Getting a nanobody to hold an acidic helix end and the loop beside it

The target here is a DUF3291 domain-containing protein from Pseudomonadota, and the site poses a mixed problem. A helix presents Q120, Q123 and L124, then ends at acidic E127 and greasy I128. Right after it comes a loop, G129 to S131, that offers mostly backbone, with R132 and E133 close behind. A binder has to satisfy a negative charge, cover nonpolar side chains and pair with a loop backbone, all within a small area.

Target sequence: MAILAQFDLVKPKHLKSDPRMDGFYSSTAYVNGLADAHPGFIWREVQDNQQLLDELWGEGYLYTLSLWKSPAALKDFLYKTPHNDFRLRGAEWFLPISKPRVVMWWVDEGHIPTLYEAHQRLQLLWEIGPSREAFDLKSSESAMVLS

The binder is a nanobody, and its residues are numbered straight along the chain, not by an antibody scheme.

Starting binder sequence: QVQLVESGGGLVQAGDSLRLSCAASGRTSGIYADGWFRQALGKEREFVAVITWESGLTYYTDSVKGRFTISRDNAKNTVYLQMNSLKPEDTAVYYCARMTKPSRGGGLEPEAFDYWGQGTQVTVSS

Here is the predicted structure of the unmutated complex.
């Protein structure tokens, strides 16, 4: 059975020590807890991979990498839980990124995605647009039908 | 405005290698990706490999990973498919294709590619 992988890349406006970032950093444990408790949640990356992230995208980024049972489950977490309040505040904390910064793809049960894998999938989405192999939420219905 | 011509197909035995070439002529701007597709007798045309224009990122269908390599020579306006460890299941007509418009959701499906070669036959005997 196919499982949804999701990678999300953000670029903070300010250093972690800057009080303007307090709302973001003080909320991460709560928001991660909402994800962990969600019935459609499978797994998220908890290891610090900042050195590799810097090598792949350059300095100044943060990311999430997670597995979900379906795009519907991910949408429910993003928009139908208190995570939505956190999401709506994103412009307070993060620089806008002109290229896509969120990518999804299908993986087999038991597969744990890597940052290298996420990089390949995001680059494919950036360069050629949505496909079955790399899509976003807006195109997820089209990609789900094809998968 | 763009013409693609494949070459390098033929009859080989399982385990052999072949290199396909796709010579492109015409427009050299507004290219998003070049790719290889194949069509076995009685089957739909299927994706094999793609190389993106901007970064040279390569992506492969699972059945050819580790055996096939797509590459590009911009000076010659030519895309290659190096096929190693060929299997009878690789028997097909191989098509070169070019994407000059961004995908809206079917990015590695044939419909996302707007220029096509006429194909070259690869036959792998057991």

Everything below is computed, structures and outcomes alike: a prediction model's own scoring of the interface decides who comes out ahead, and no assay is involved. Whether any of these designs really binds is unknown.

In the starting model, CDR2 handles the helix. Binder T52 and S55 hydrogen-bond to target E127, L57 covers Q120, Q123 and L124, and Y59 reaches R121 and E133. Binder E54 also sits near E127, acid beside acid. CDR3 handles the rest: M99 and L108 cover I128, while S103, G105 and G107 pair with the backbone of I128 and P130. This is the first incumbent.

The first mutant carries S to K at position 55 and V for S at position 103. It falls far behind the incumbent in the prediction. S55 had bonded to E127 through both backbone and side chain, and S103 had paired with I128, touched G129 and bonded to the backbone of P130. The model no longer places either new residue reliably, so there are no new contacts to read. Both substitutions put a bulkier side chain where a small polar one fitted, which may be the trouble, but the two can't be separated. The starting design stays.

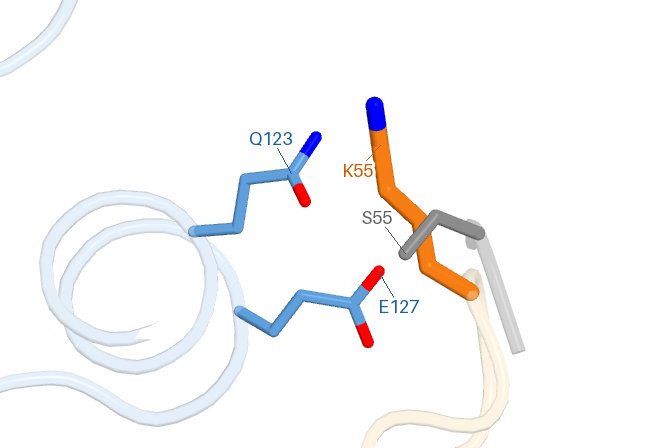
Close-up of S55K, with the old side chain in gray, the new one in orange and target residues Q123 and E127 in blue. Here and below, any dashes link polar atoms that lie close in one sampled model; only those that persist from model to model count as bonds in the text.

Next, from the same incumbent, come E to K at position 54 and M to Q at position 99. This mutant comes out behind in the prediction. The lysine removes the clash of like charges at E127, which looks sensible on paper. The glutamine, though, puts a polar group where M99 had covered nonpolar I128, and that mismatch may outweigh the gain. Neither residue gets a dependable position in the model, so this remains a guess. The incumbent is unchanged.

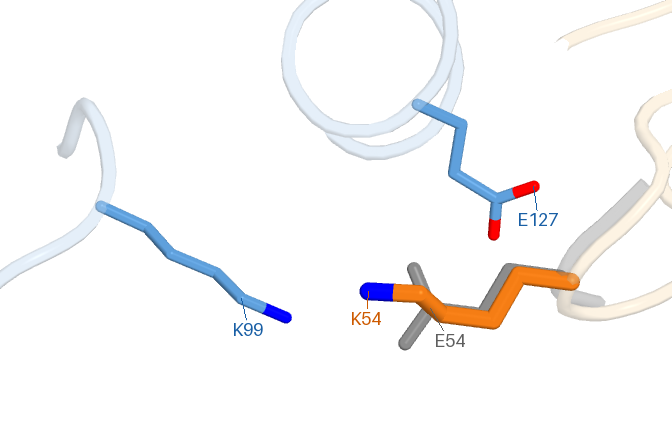
Close-up of E54K, with target residues K99 and E127.

The third mutant has E to K at position 54 again, this time with Y to R at position 32 in CDR1. It comes out ahead in the prediction and becomes the incumbent. Y32 had made only marginal contact with E127 and I128; R32 hydrogen-bonds to the backbone of E127. K54 keeps the backbone hydrogen bond that E54 made to E127. Swapping an acid for a base beside an acidic target residue probably helps, though the arginine arrived at the same time and may deserve part of the credit.

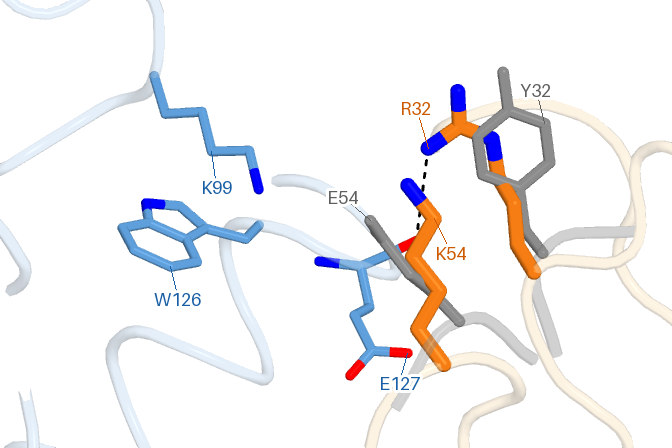
Close-up of Y32R and E54K, with target residues K99, W126 and E127.

On that new background, the next substitutions are L to K at position 57 and S to K at position 103. The mutant drops far behind in the prediction. L57 had been lying against Q120 and L124, and S103 had been bonding to the backbone of I128 and P130. Neither lysine settles into a reliable position. A charged side chain is a poor replacement for leucine against L124, which is a likely part of the cost, but the pair was tested together. The incumbent with R32 and K54 stands.

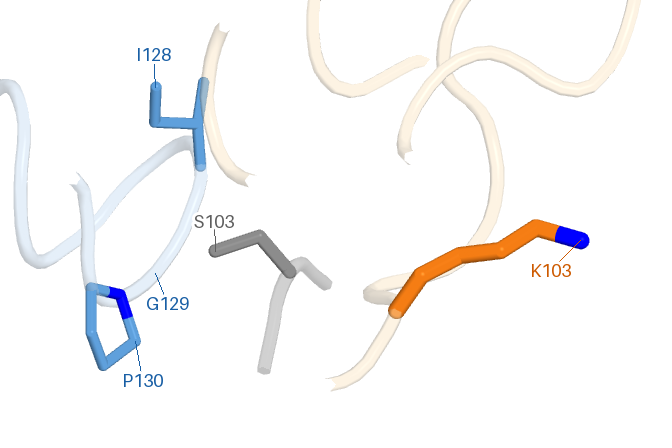
Close-up of S103K, laid onto the earlier design's pose, with target residues I128, G129 and P130.

Now both of the recent changes are altered again: R to F at position 32 and K to S at position 54. This mutant comes out behind in the prediction. F32 only grazes E127 and I128, without the hydrogen bond R32 made, and S54 loses its backbone bond to E127 and keeps only slight contact. Giving up both polar links to E127 at once is the probable reason. R32 and K54 remain.

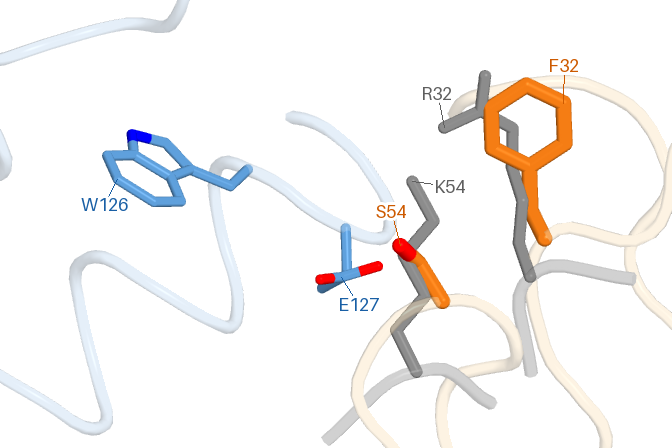
Close-up of R32F and K54S, with target residues W126 and E127.

Moving to CDR3, the next mutant has G to S at position 106 and L to V at position 108. It is behind the incumbent in the prediction. G106 had only slight contact with P130, whereas L108 had covered I128 and E133. The new positions are too uncertain to interpret. Valine is smaller than leucine, so it may cover I128 less well, but the serine could equally be at fault. Nothing is carried forward.

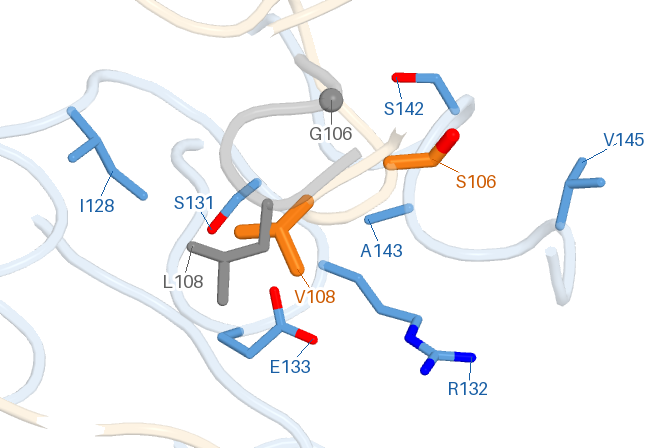
Close-up of G106S and L108V, with target residues I128, S131, R132, E133, S142, A143 and V145.

T to D at position 52 together with Y to I at position 59 gives a mutant that lands far behind in the prediction. T52 had hydrogen-bonded to E127 and rested on it, and Y59 had been lying against E133. Aspartate brings a negative charge up to a negative residue, and that repulsion is a reasonable suspect. Isoleucine also gives up tyrosine's ring and hydroxyl, and no trustworthy pose shows which loss matters more. The incumbent holds.

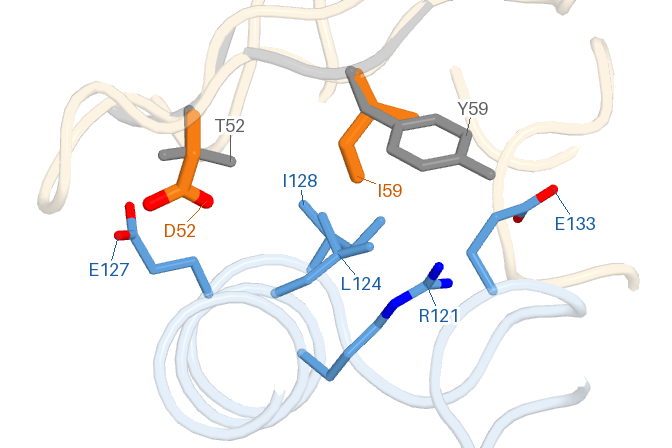
Close-up of T52D and Y59I, laid onto the earlier design's pose, with target residues R121, L124, E127, I128 and E133.

A single substitution follows: G to A at position 107. This mutant comes out ahead in the prediction and is the new incumbent. The backbone pairing with P130 survives, and the added methyl now touches I128. Nearby, G106 gains its own backbone pairing with P130 and L108 reaches S131, while S103 loses its side-chain bond to the backbone of P130. A small nonpolar group beside a nonpolar isoleucine is the likely benefit, and here no second edit muddies the result.

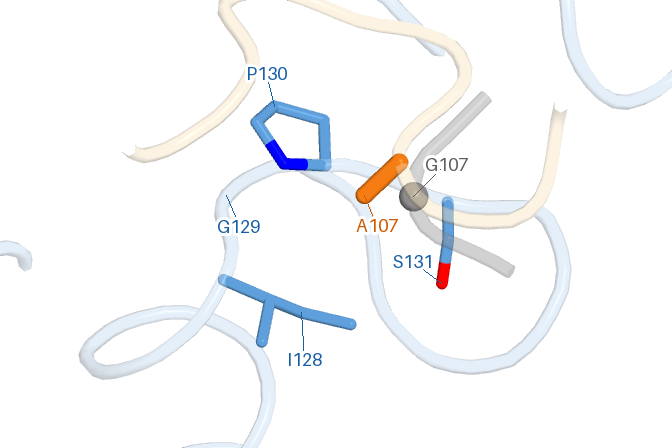
Close-up of G107A, with target residues I128, G129, P130 and S131.

With A107 in place, the next mutant has R to I at position 32 and L to I at position 57. It moves ahead in the prediction and takes over as the incumbent. I32 gives up R32's bond to the backbone of E127 and lies against I128 instead. I57 covers the same Q120, Q123 and L124 as L57 did. Elsewhere, T58 gains a backbone hydrogen bond to Q120 and Y59 regains its contact and bond with R121, while L108 lets go of S131. Nonpolar-on-nonpolar contact at I128 plausibly helps, but the share due to each isoleucine is unknown.

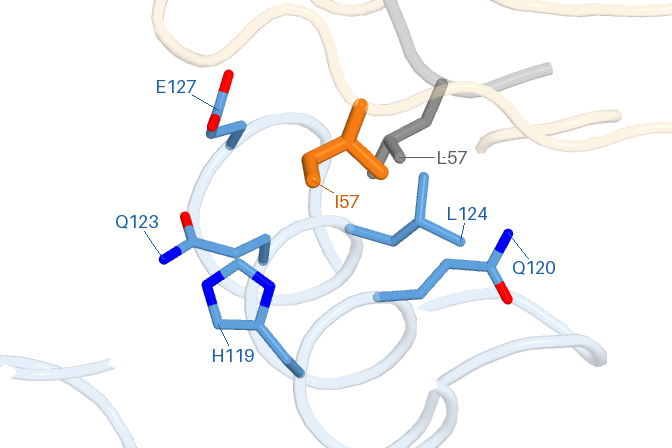
Close-up of L57I, with target residues H119, Q120, Q123, L124 and E127.

Two large aromatics come next: M to W at position 99 and A to F at position 107. The mutant falls far behind in the prediction. M99 and A107 had both been touching I128, with A107 also paired to the backbone of P130. Neither aromatic finds a dependable place. Both are much larger than what they replace, so crowding is the natural suspicion. The incumbent keeps M99 and A107.

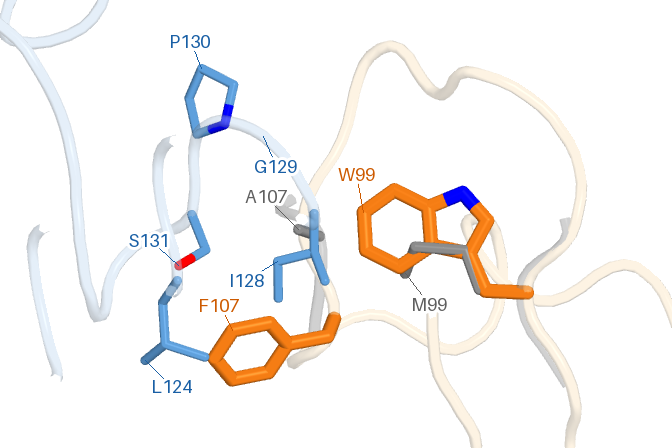
Close-up of M99W and A107F, laid onto the earlier design's pose, with target residues L124, I128, G129, P130 and S131.

The following mutant has T to V at position 52 and G to S at position 105. It is behind in the prediction. V52 still rests on E127, but the hydrogen bond is gone, as valine has no hydroxyl to make it. S105 touches P130 as lightly as G105 did. K54 also loses its backbone bond to E127, while A107 picks up G129. The missing polar contacts at E127 are the likelier explanation, though the serine is not cleared. T52 and G105 stay.

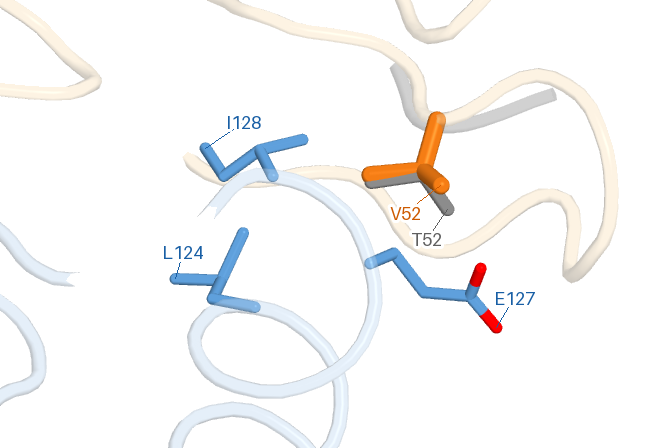
Close-up of T52V, with target residues L124, E127 and I128.

M to Q at position 99 now appears alone. The mutant is far behind in the prediction. M99 had covered I128; Q99 hardly meets it. The damage spreads, too: I57 loses Q120 and L124, and S103 loses its backbone pairing with I128. A polar side chain against a nonpolar residue is a poor match, and since this is the only edit, the loss belongs to it. M99 stays in the incumbent.

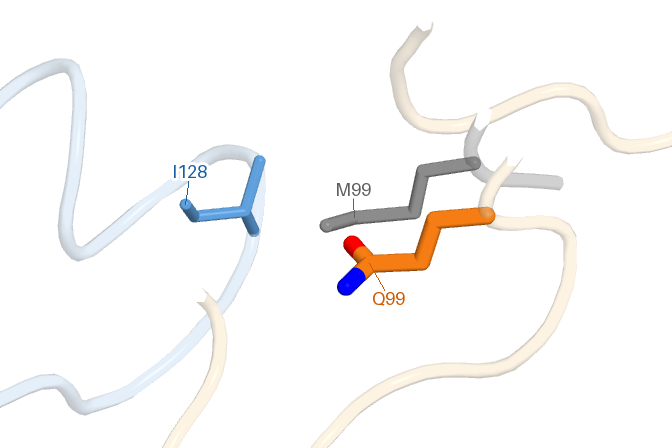
Close-up of M99Q, with target residue I128.

T to I at position 52 and L to N at position 108 make a mutant that comes out far behind in the prediction. T52 had been bonded to E127, and L108 had covered I128 and E133. Isoleucine cannot hydrogen-bond through its side chain and asparagine is a polar stand-in for a nonpolar residue, so each plausibly costs something. With no reliable pose, the split is unknown, and the incumbent remains.

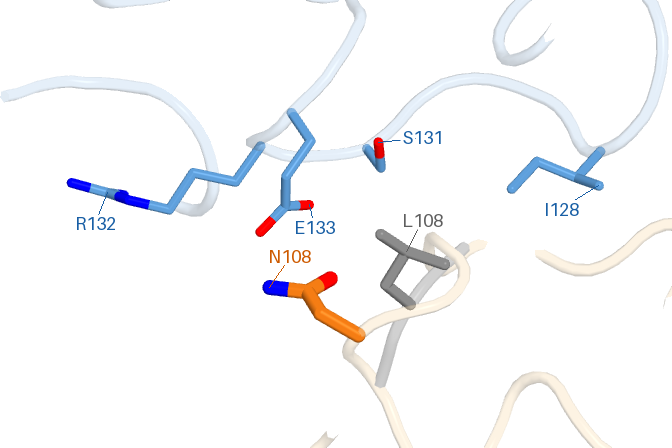
Close-up of L108N, laid onto the earlier design's pose, with target residues I128, S131, R132 and E133.

S to F at position 29, in CDR1, gives a mutant level with the incumbent in the prediction. Neither S29 nor F29 has a steady contact with the target, which fits the lack of any clear effect. S29 is kept.

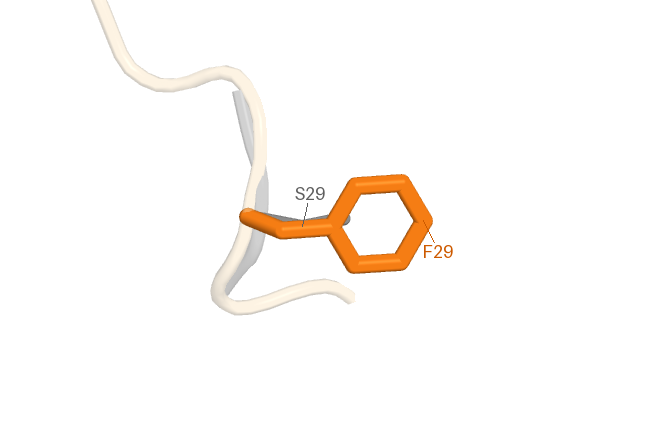
Close-up of S29F, with no target residue near enough to be drawn.

Another mutant combines T to R at position 52 with M to I at position 99. It ends up far behind in the prediction. T52's bond to E127 and M99's cover on I128 are both put at risk, and neither replacement is placed with confidence. Arginine's charge should suit E127, and isoleucine is still nonpolar, so simple charge and polarity don't explain this one. The incumbent is retained.

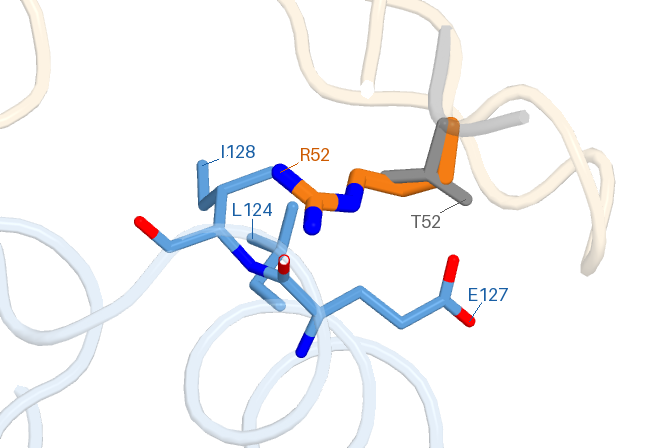
Close-up of T52R, laid onto the earlier design's pose, with target residues L124, E127 and I128.

The best design overall is therefore the one with I32, K54, I57 and A107. It ranks far ahead of the start in the prediction, although its modelled interface is only moderately confident.

Final binder sequence: QVQLVESGGGLVQAGDSLRLSCAASGRTSGIIADGWFRQALGKEREFVAVITWKSGITYYTDSVKGRFTISRDNAKNTVYLQMNSLKPEDTAVYYCARMTKPSRGGALEPEAFDYWGQGTQVTVSS

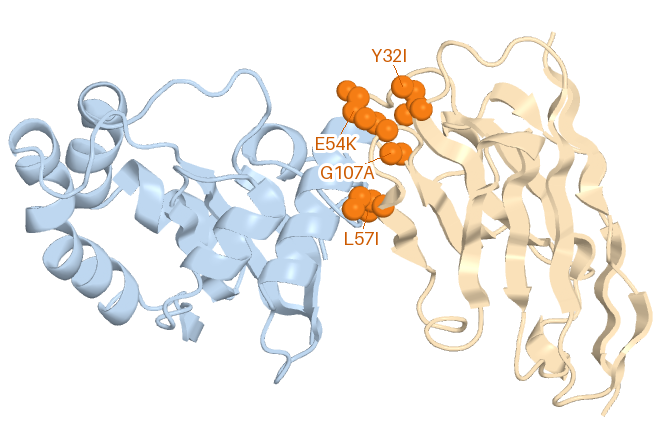
The whole final complex, with the target in pale blue, the binder in pale orange and the side chains that differ from the start as orange spheres.

So what does this target want from a binder? At E127, the predictions favor small hydroxyl side chains at binder positions 52 and 55. T52 beats D, V, I and R, though each of those came with a partner edit. Position 54 seems to prefer lysine to glutamate, with some doubt, and the final model does leave K54 near target K99, which is like charge again.

At I128, they favor nonpolar cover. M99 is the clearest case, because glutamine fails there on its own; tryptophan and isoleucine also fail, but in company. L108 looks worth keeping on the same terms. Position 32 accepts arginine or isoleucine in winning combinations, so it is less strict. Position 107 wants something small: alanine helps by itself, while phenylalanine sits in a mutant that does badly.

Along the helix, a nonpolar residue at 57 suits Q120, Q123 and L124, and Y59 is worth keeping for R121 and E133. By the loop, S103 pairs with the backbone of I128, and neither V nor K does well in its place. The things to avoid are acids facing E127, polar groups over I128, and bulk where the CDR3 backbone runs close to G129 and P130.